Q: The target is the molybdopterin synthase sulfur carrier subunit from Acidimicrobiales: MPRLLFFAAAREAAGLGAMDVTATTVSEAIGEAVARLPDSFGMVLPSCRVWLNGEPTDGHERCGEADEIAFIPPVSGGSL

The starting binder is a nanobody: EVQLVESGGGLVQAGGSLRLSCVASGIIFGFNFLAWYRQPPGNERDWVATITRNSAYAADSVKGRFTVSRDNAKNTLYLQMNSLEPEDTATYYCWDMQHNIWGQGTLVTVSS

Predicted starting complex, target first:
């Protein structure tokens, strides 16, 4: 199961710091998160940098049980 | 190099329908993650709907009324908006996550 990690404003918008998803690509994992989390997460998402295992991603990559997908906003509480 | 151009906005009475289009030029849309957002007058930009390669999602406030779709042959993203209400009044934007670009927006005004 890929694991999503939420930081700063993304954590506040998601209402939790981490969740597991069943998706097999990064973009599908993000779509699953948008559907399951409060709408406030979808609002913050475009301002976030999305990282797969510590590297920037555009969402096309496959992902699986060992992978971590981090959402890192540029908001004053976040450091990138 | 990449442009997204929204169209299809306008003035419509409550209960009406509109279909928005977002056409990409200079690139081919990725299949992975495309979205519609809207910004009501004087407010923050809100998420409306997302389409991924395999799935489509909509915000609770528009679920059942709005449908996102795409035509990959025409490099176009669509938003079908039915049963429009005054609170749907906003500038609507498309977003391509893969290229991290926004369109310039199309205004939808719903009168009562």
């Amino acid at each position: 199961m890929p694991r999503l990690l939420f930081f700063a404003a993304a954590r506040e918008a998601a209402g939790l710091g981490a969740m597991d998803v069943t998706a097999t690509t990064v973009s599908e994992a993000i779509g699953e998160a948008v559907a399951r989390l409060p709408d406030s997460f979808g609002m913050v998402l475009p301002s976030c940098r999305v990282w797969l295992n510590g590297e920037p991603t555009d969402g096309h990559e496959r992902c699986g049980e060992a992978d971590e997908i981090a959402f890192i906003p540029p908001v004053s509480g976040g450091s990138l | 190099e990449v442009q997204l151009v929204e169209s299809g906005g306008g003035l419509v009475q409550a209960g009406g329908s509109l279909r928005l289009s977002c056409v990409a030029s200079g690139i081919i849309f990725g299949f992975n993650f495309l979205a519609w957002y809207r910004q009501p007058p004087g407010n923050e930009r809100d998420w409306v709907a997302t389409i991924t390669r395999n799935s489509a999602y909509a915000a609770d406030s528009v679920k059942g009324r709005f449908t996102v779709s795409r035509d990959n042959a025409k490099n176009t993203l669509y938003l079908q908006m039915n049963s429009l209400e005054p609170e749907d009044t906003a500038t609507y934007y498309c977003w391509d996550m893969q290229h991290n670009i926004w369109g310039q927006g199309t205004l939808v005004t719903v009168s009562s």

With each chain numbered sequentially, how does the binder sit?

A: It lies across a mostly helical face. Binder F33, W47, Y57, W95 and M97 cover a nonpolar patch made of target I30, V34, A35, L45 and P46. Binder N32, N54 and Y37 add hydrogen bonds to target S27, E28 and G42, respectively. All structures and outcomes here are computed, not measured, so real binding may differ.

Q: With that binder as the template, does Y57->F leave binding intact?

A: No, it is predicted to impair binding. Y57, in CDR2, rests against target G31 and A35. Phenylalanine removes only the hydroxyl, yet the binder can no longer be placed reliably. The contacts do not explain why that group matters.

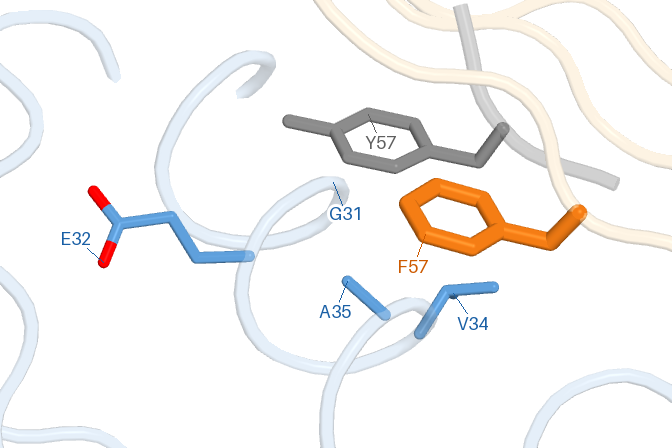
Y57->F is shown near target G31, V34 and A35, with the old side chain gray, the new one orange and target residues blue. Only one of the repeated predictions is pictured each time, with dashes for its possible hydrogen bonds; a bond that most other predictions lack is treated as absent in the text.

Q: How would you classify the Q98->A variant?

A: Affinity-enhancing, by prediction. This CDR3 position touches target D58 before and after, and binder T52 gains contact with target S27. A small side chain may let the loop settle more easily. The template now carries A98.

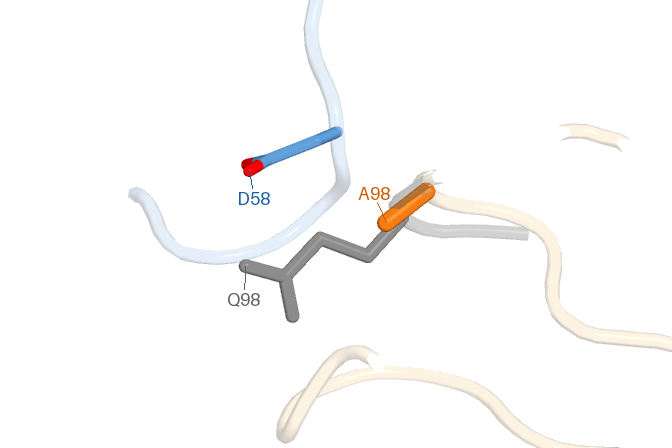
Q98->A is shown beside target D58.

Q: How would T52->S with N100->L change engagement?

A: The pair is expected to weaken it greatly. T52 in CDR2 lies against target S27 and E28, while N100 in CDR3 only grazes target P46. The variant has no dependable binding mode. Losing threonine's methyl group may cost packing, but either change could be responsible.

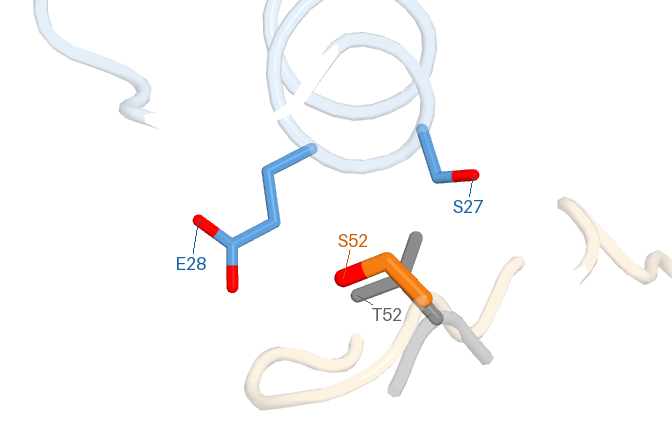
T52->S is shown with target S27 and E28.

Q: What happens to binding in the T52->K variant?

A: Predicted binding drops sharply, with no clear placement. Lysine might seem a natural partner for acidic target E28, but its long chain probably fits poorly where threonine sits close against the helix.

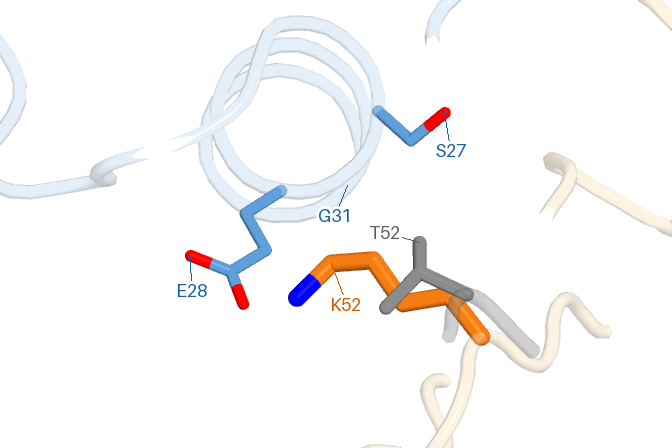
T52->K appears beside target S27, E28 and G31.

Q: Is W95->N with M97->A a gain, a loss or neutral?

A: A large predicted loss. In CDR3, W95 covers target L45 and P46, and M97 reaches target I30 and D58. Shrinking both removes much nonpolar surface, which may be why the binder finds no convincing seat.

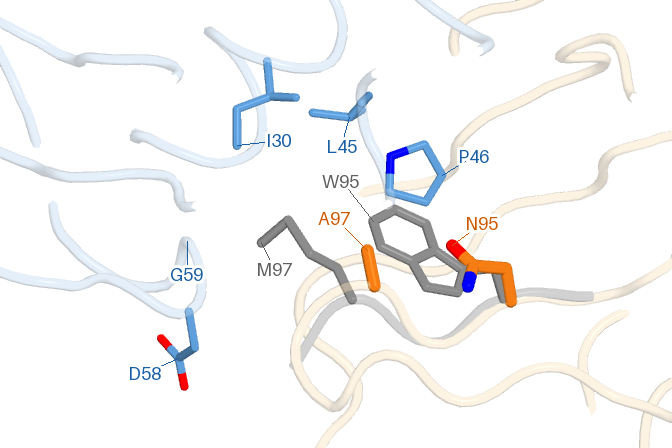
W95->N and M97->A are laid onto the earlier pose, near target I30, L45, P46 and D58.

Q: Does T52->V leave binding intact?

A: Yes, and predicted binding improves greatly. Valine keeps threonine's branched shape and its contacts with target S27 and E28, but replaces the hydroxyl with a methyl. Binder F33 picks up target G31 and V34, and binder W47 picks up target D39. Meanwhile, binder N32 loses its backbone hydrogen bond to target S27 and its contact with H60, and binder E44 leaves target M43. Better nonpolar packing seems to outweigh those losses. V52 joins the template.

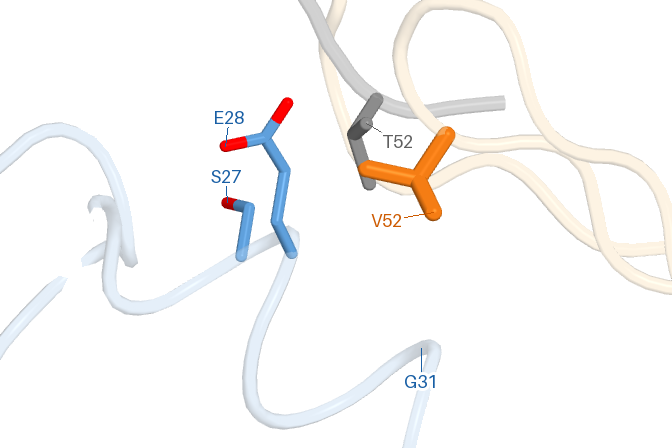
T52->V is shown against target S27, E28 and G31.

Q: How would you classify Y57->V with W95->L?

A: Strongly affinity-reducing in the prediction. The binder sits differently, with position 57 moving from target G31 and A35 to D39 and G42. L95 only brushes target P46, where tryptophan covers both L45 and P46. Either ring, or both, may help set the orientation.

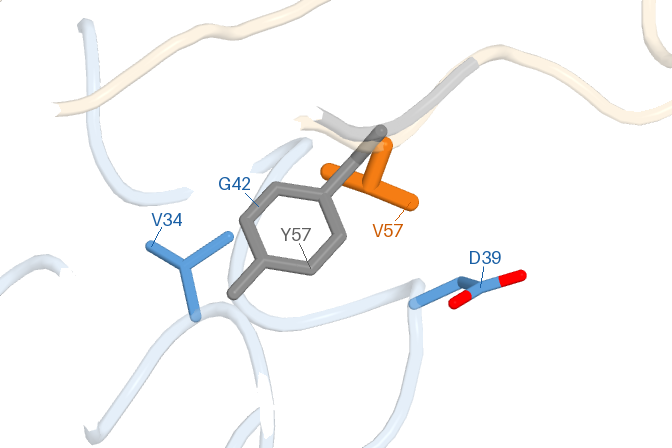
Y57->V is shown near target V34, D39 and G42, with the old binder laid onto the new pose.

Q: How would R53->P with Y57->S change engagement?

A: Modelled engagement weakens greatly, and the placement becomes uncertain. These CDR2 changes remove both R53's salt bridge to target E28 and the ring lying on target G31 and A35. Proline may also distort the loop, though the effects cannot be separated.

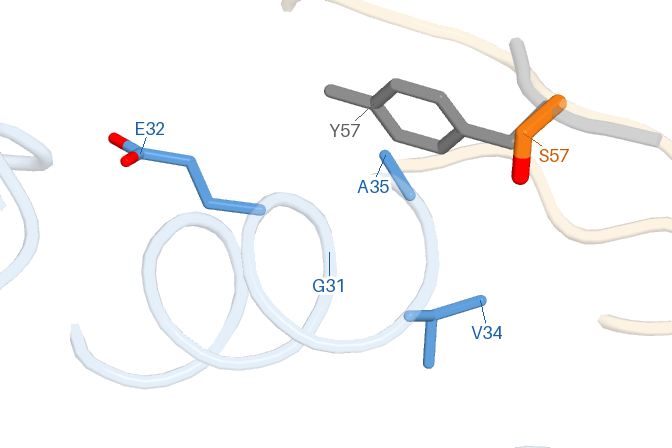
Y57->S is laid onto the earlier pose beside target G31, V34 and A35.

Q: What happens with Y57->E?

A: Binding is expected to fall steeply, with no reliable pose. Target G31 and A35 offer a shallow nonpolar surface that presumably suits a ring better than a flexible, charged chain. Nearby target E32 might also repel glutamate.

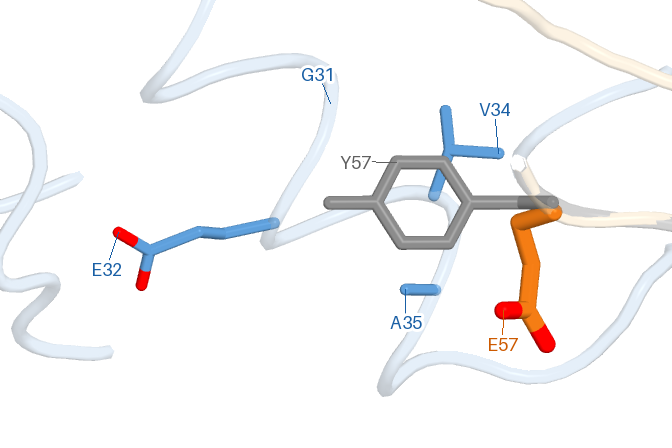
Y57->E is laid onto the earlier pose near target G31, E32 and A35.

Q: Is F33->V with M97->F a gain, a loss or neutral?

A: A predicted gain. In CDR1, F33 touches target I30, G31, V34 and L45, whereas valine touches S27 and I30. Position 97 keeps target I30 and trades S27 for V50, on a strand, and D58, in a loop. Binder R53 stops packing against target E28 but retains the salt bridge. Moving aromatic bulk from CDR1 to CDR3 may fit this surface better, although neither change earns the credit alone. Both enter the template.

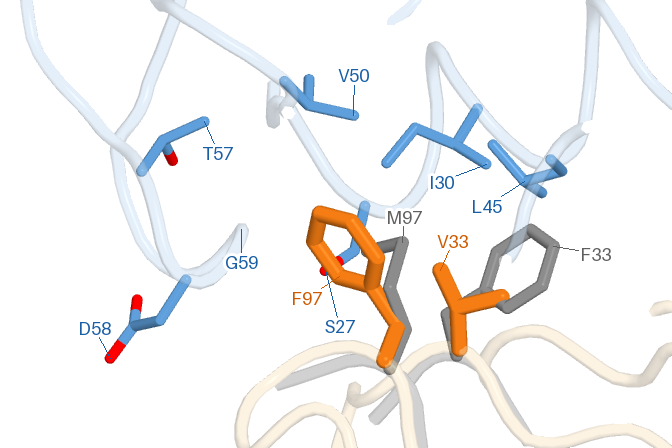
F33->V and M97->F are shown with target S27, I30, L45, V50 and D58.

Q: Does V33->D leave binding intact?

A: No, it severely impairs predicted binding and leaves no trustworthy pose. Valine lies against target S27 and I30. Aspartate is similar in size, so the likely cost is burying a charge beside isoleucine.

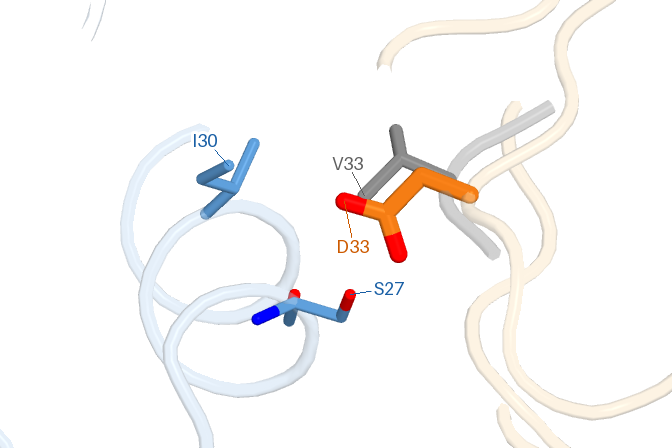
V33->D appears next to target S27 and I30.

Q: How would you classify F31->T?

A: Neutral for predicted affinity, and the template keeps F31. Both side chains merely skim target S27, so this CDR1 position seems to contribute little.

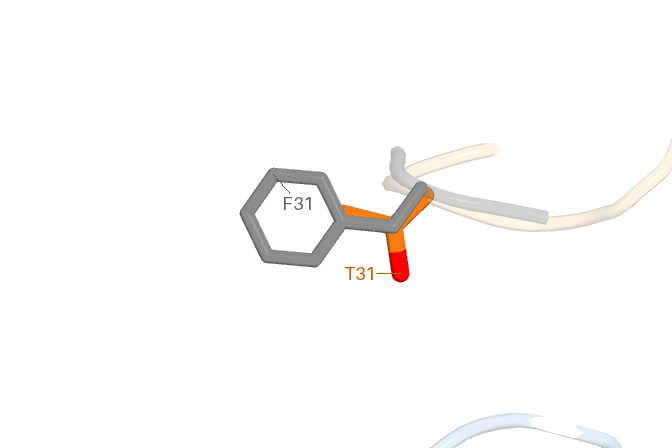
F31->T is shown with no target residue close enough to draw.

Q: How would W95->F with F97->R change engagement?

A: It is predicted to weaken greatly. F95 keeps target P46 but loses L45. R97 forms hydrogen bonds to the backbone of target L45 and C48, replacing phenylalanine's contacts with I30, V50 and D58. The new bonds apparently cannot repay the lost packing.

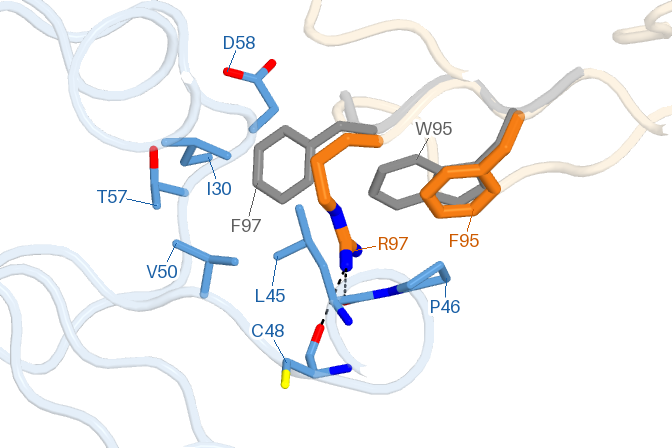
W95->F and F97->R are shown among target I30, L45, P46, C48 and V50.

Q: What happens to binding with V52->Y and F97->T?

A: Computed binding goes far down, with no settled placement. Tyrosine may crowd target S27 and E28, where valine fits, while threonine is probably too short to span target I30, V50 and D58. Either could account for the result.

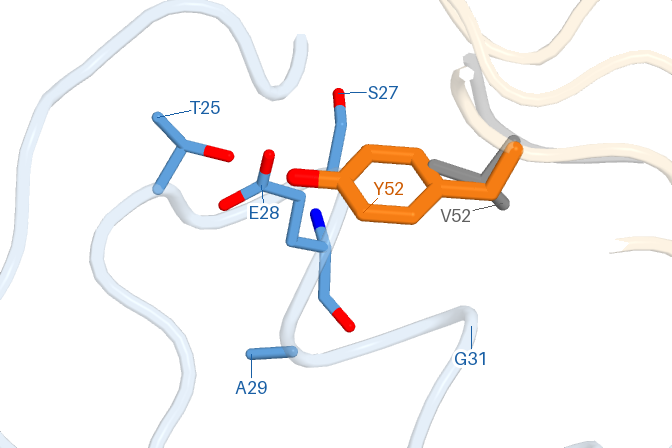
V52->Y is laid onto the earlier pose by target S27, E28 and G31.

Q: Is F31->Q with V33->M a gain, a loss or neutral?

A: Neutral, as predicted by the model, so the template stays. Position 31 gives up its faint touch on target S27. M33 also loses S27 but stays on target I30, suggesting that position 33 accepts more than one nonpolar shape.

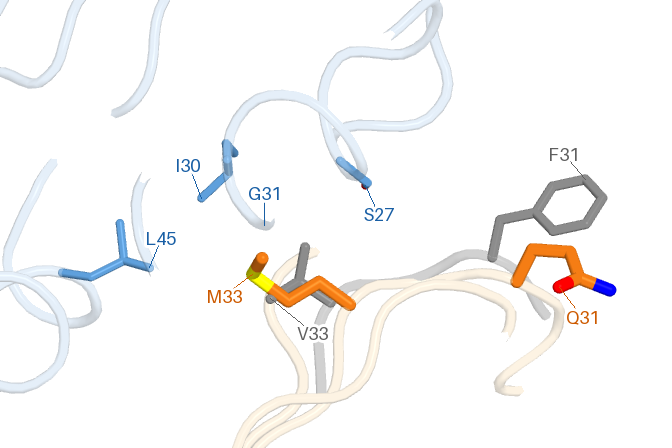
F31->Q and V33->M are shown with target S27, I30, G31 and L45.

Q: Does V52->H leave binding intact?

A: No, expected binding is much poorer. Histidine still meets target S27 and E28, but neighbouring binder R53 loses its salt bridge to E28. The larger, more polar ring may disturb how CDR2 sits on the helix.

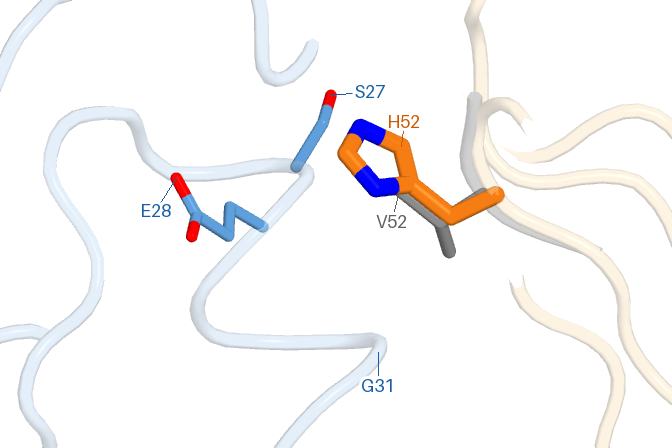
V52->H is shown beside target S27, E28 and G31.

Q: How would you classify Y57->A?

A: Strongly affinity-reducing, by prediction, with no clear binding mode. A lone methyl probably cannot cover target G31 and A35 as tyrosine does. Since no charge is added, losing the side chain's bulk and hydroxyl appears costly enough.

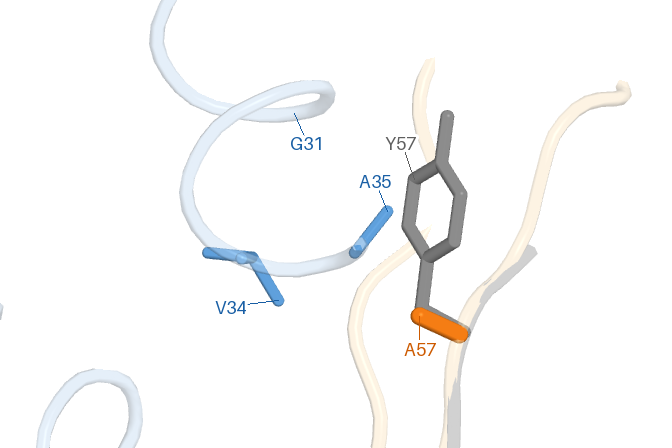
Y57->A is laid onto the earlier pose near target G31, V34 and A35.

Q: How would N32->L change engagement?

A: Modelled engagement is essentially unchanged, and the template keeps N32. This CDR1 asparagine hardly reaches target S27 and D58, while leucine rests on S27 and H60. Added contact at this spot seems to be worth little.

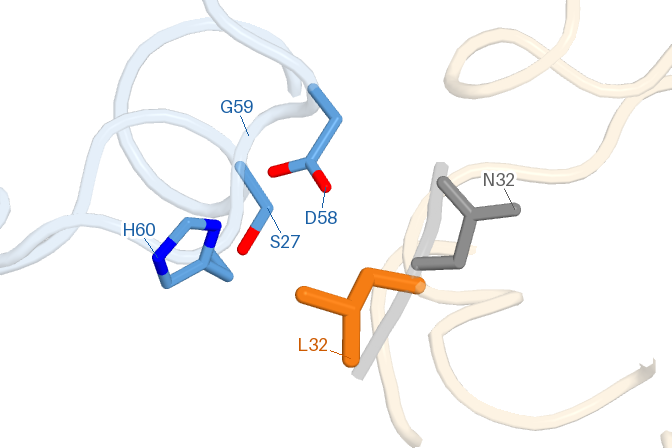
N32->L appears with target S27, D58 and H60.

Q: What happens to binding in the F97->W variant?

A: Predicted binding falls a long way. Tryptophan keeps target I30, V50 and D58 and adds T57 and G59, but binder A98 loses contact with D58. The larger ring may wedge CDR3 away from the target loop even as it touches more of it.

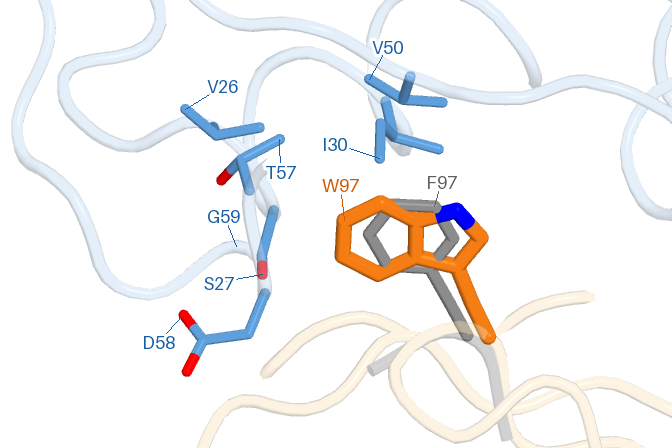
F97->W is shown among target I30, V50, T57, D58 and G59.

Q: Which design comes out best overall?

A: The one carrying F33->V, T52->V, M97->F and Q98->A. It is predicted to bind far better than the start, with a confidently modelled interface.

Its sequence is: EVQLVESGGGLVQAGGSLRLSCVASGIIFGFNVLAWYRQPPGNERDWVATIVRNSAYAADSVKGRFTVSRDNAKNTLYLQMNSLEPEDTATYYCWDFAHNIWGQGTLVTVSS

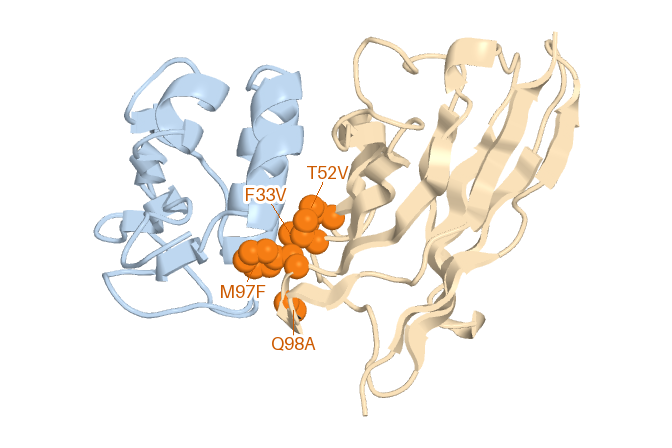
The final complex shows the target in pale blue and the binder in pale orange, with side chains that differ from the start as orange spheres.

Q: What does this target want from a binder?

A: The predictions favor nonpolar side chains sized to each site. Binder position 52 does best with compact valine against target S27 and E28. Position 57 favors tyrosine over target G31 and A35, where even phenylalanine falls short. Phenylalanine at 97 spans target I30, V50 and D58, paired with valine or methionine at 33, and small alanine suits 98.

W95 on target L45 and P46 and R53 opposite target E28 look worth keeping, although both are changed only in pairs. Binder framework residues Y37, W47 and W102 also line the interface, but no variant tests them. Binder positions 31 and 32 appear tolerant.

The predictions argue against lysine or rings at binder position 52, acidic residues at 33 or 57, smaller side chains at 57, and tryptophan at 97. They also disfavor giving up well-fitted nonpolar packing for extra hydrogen bonds.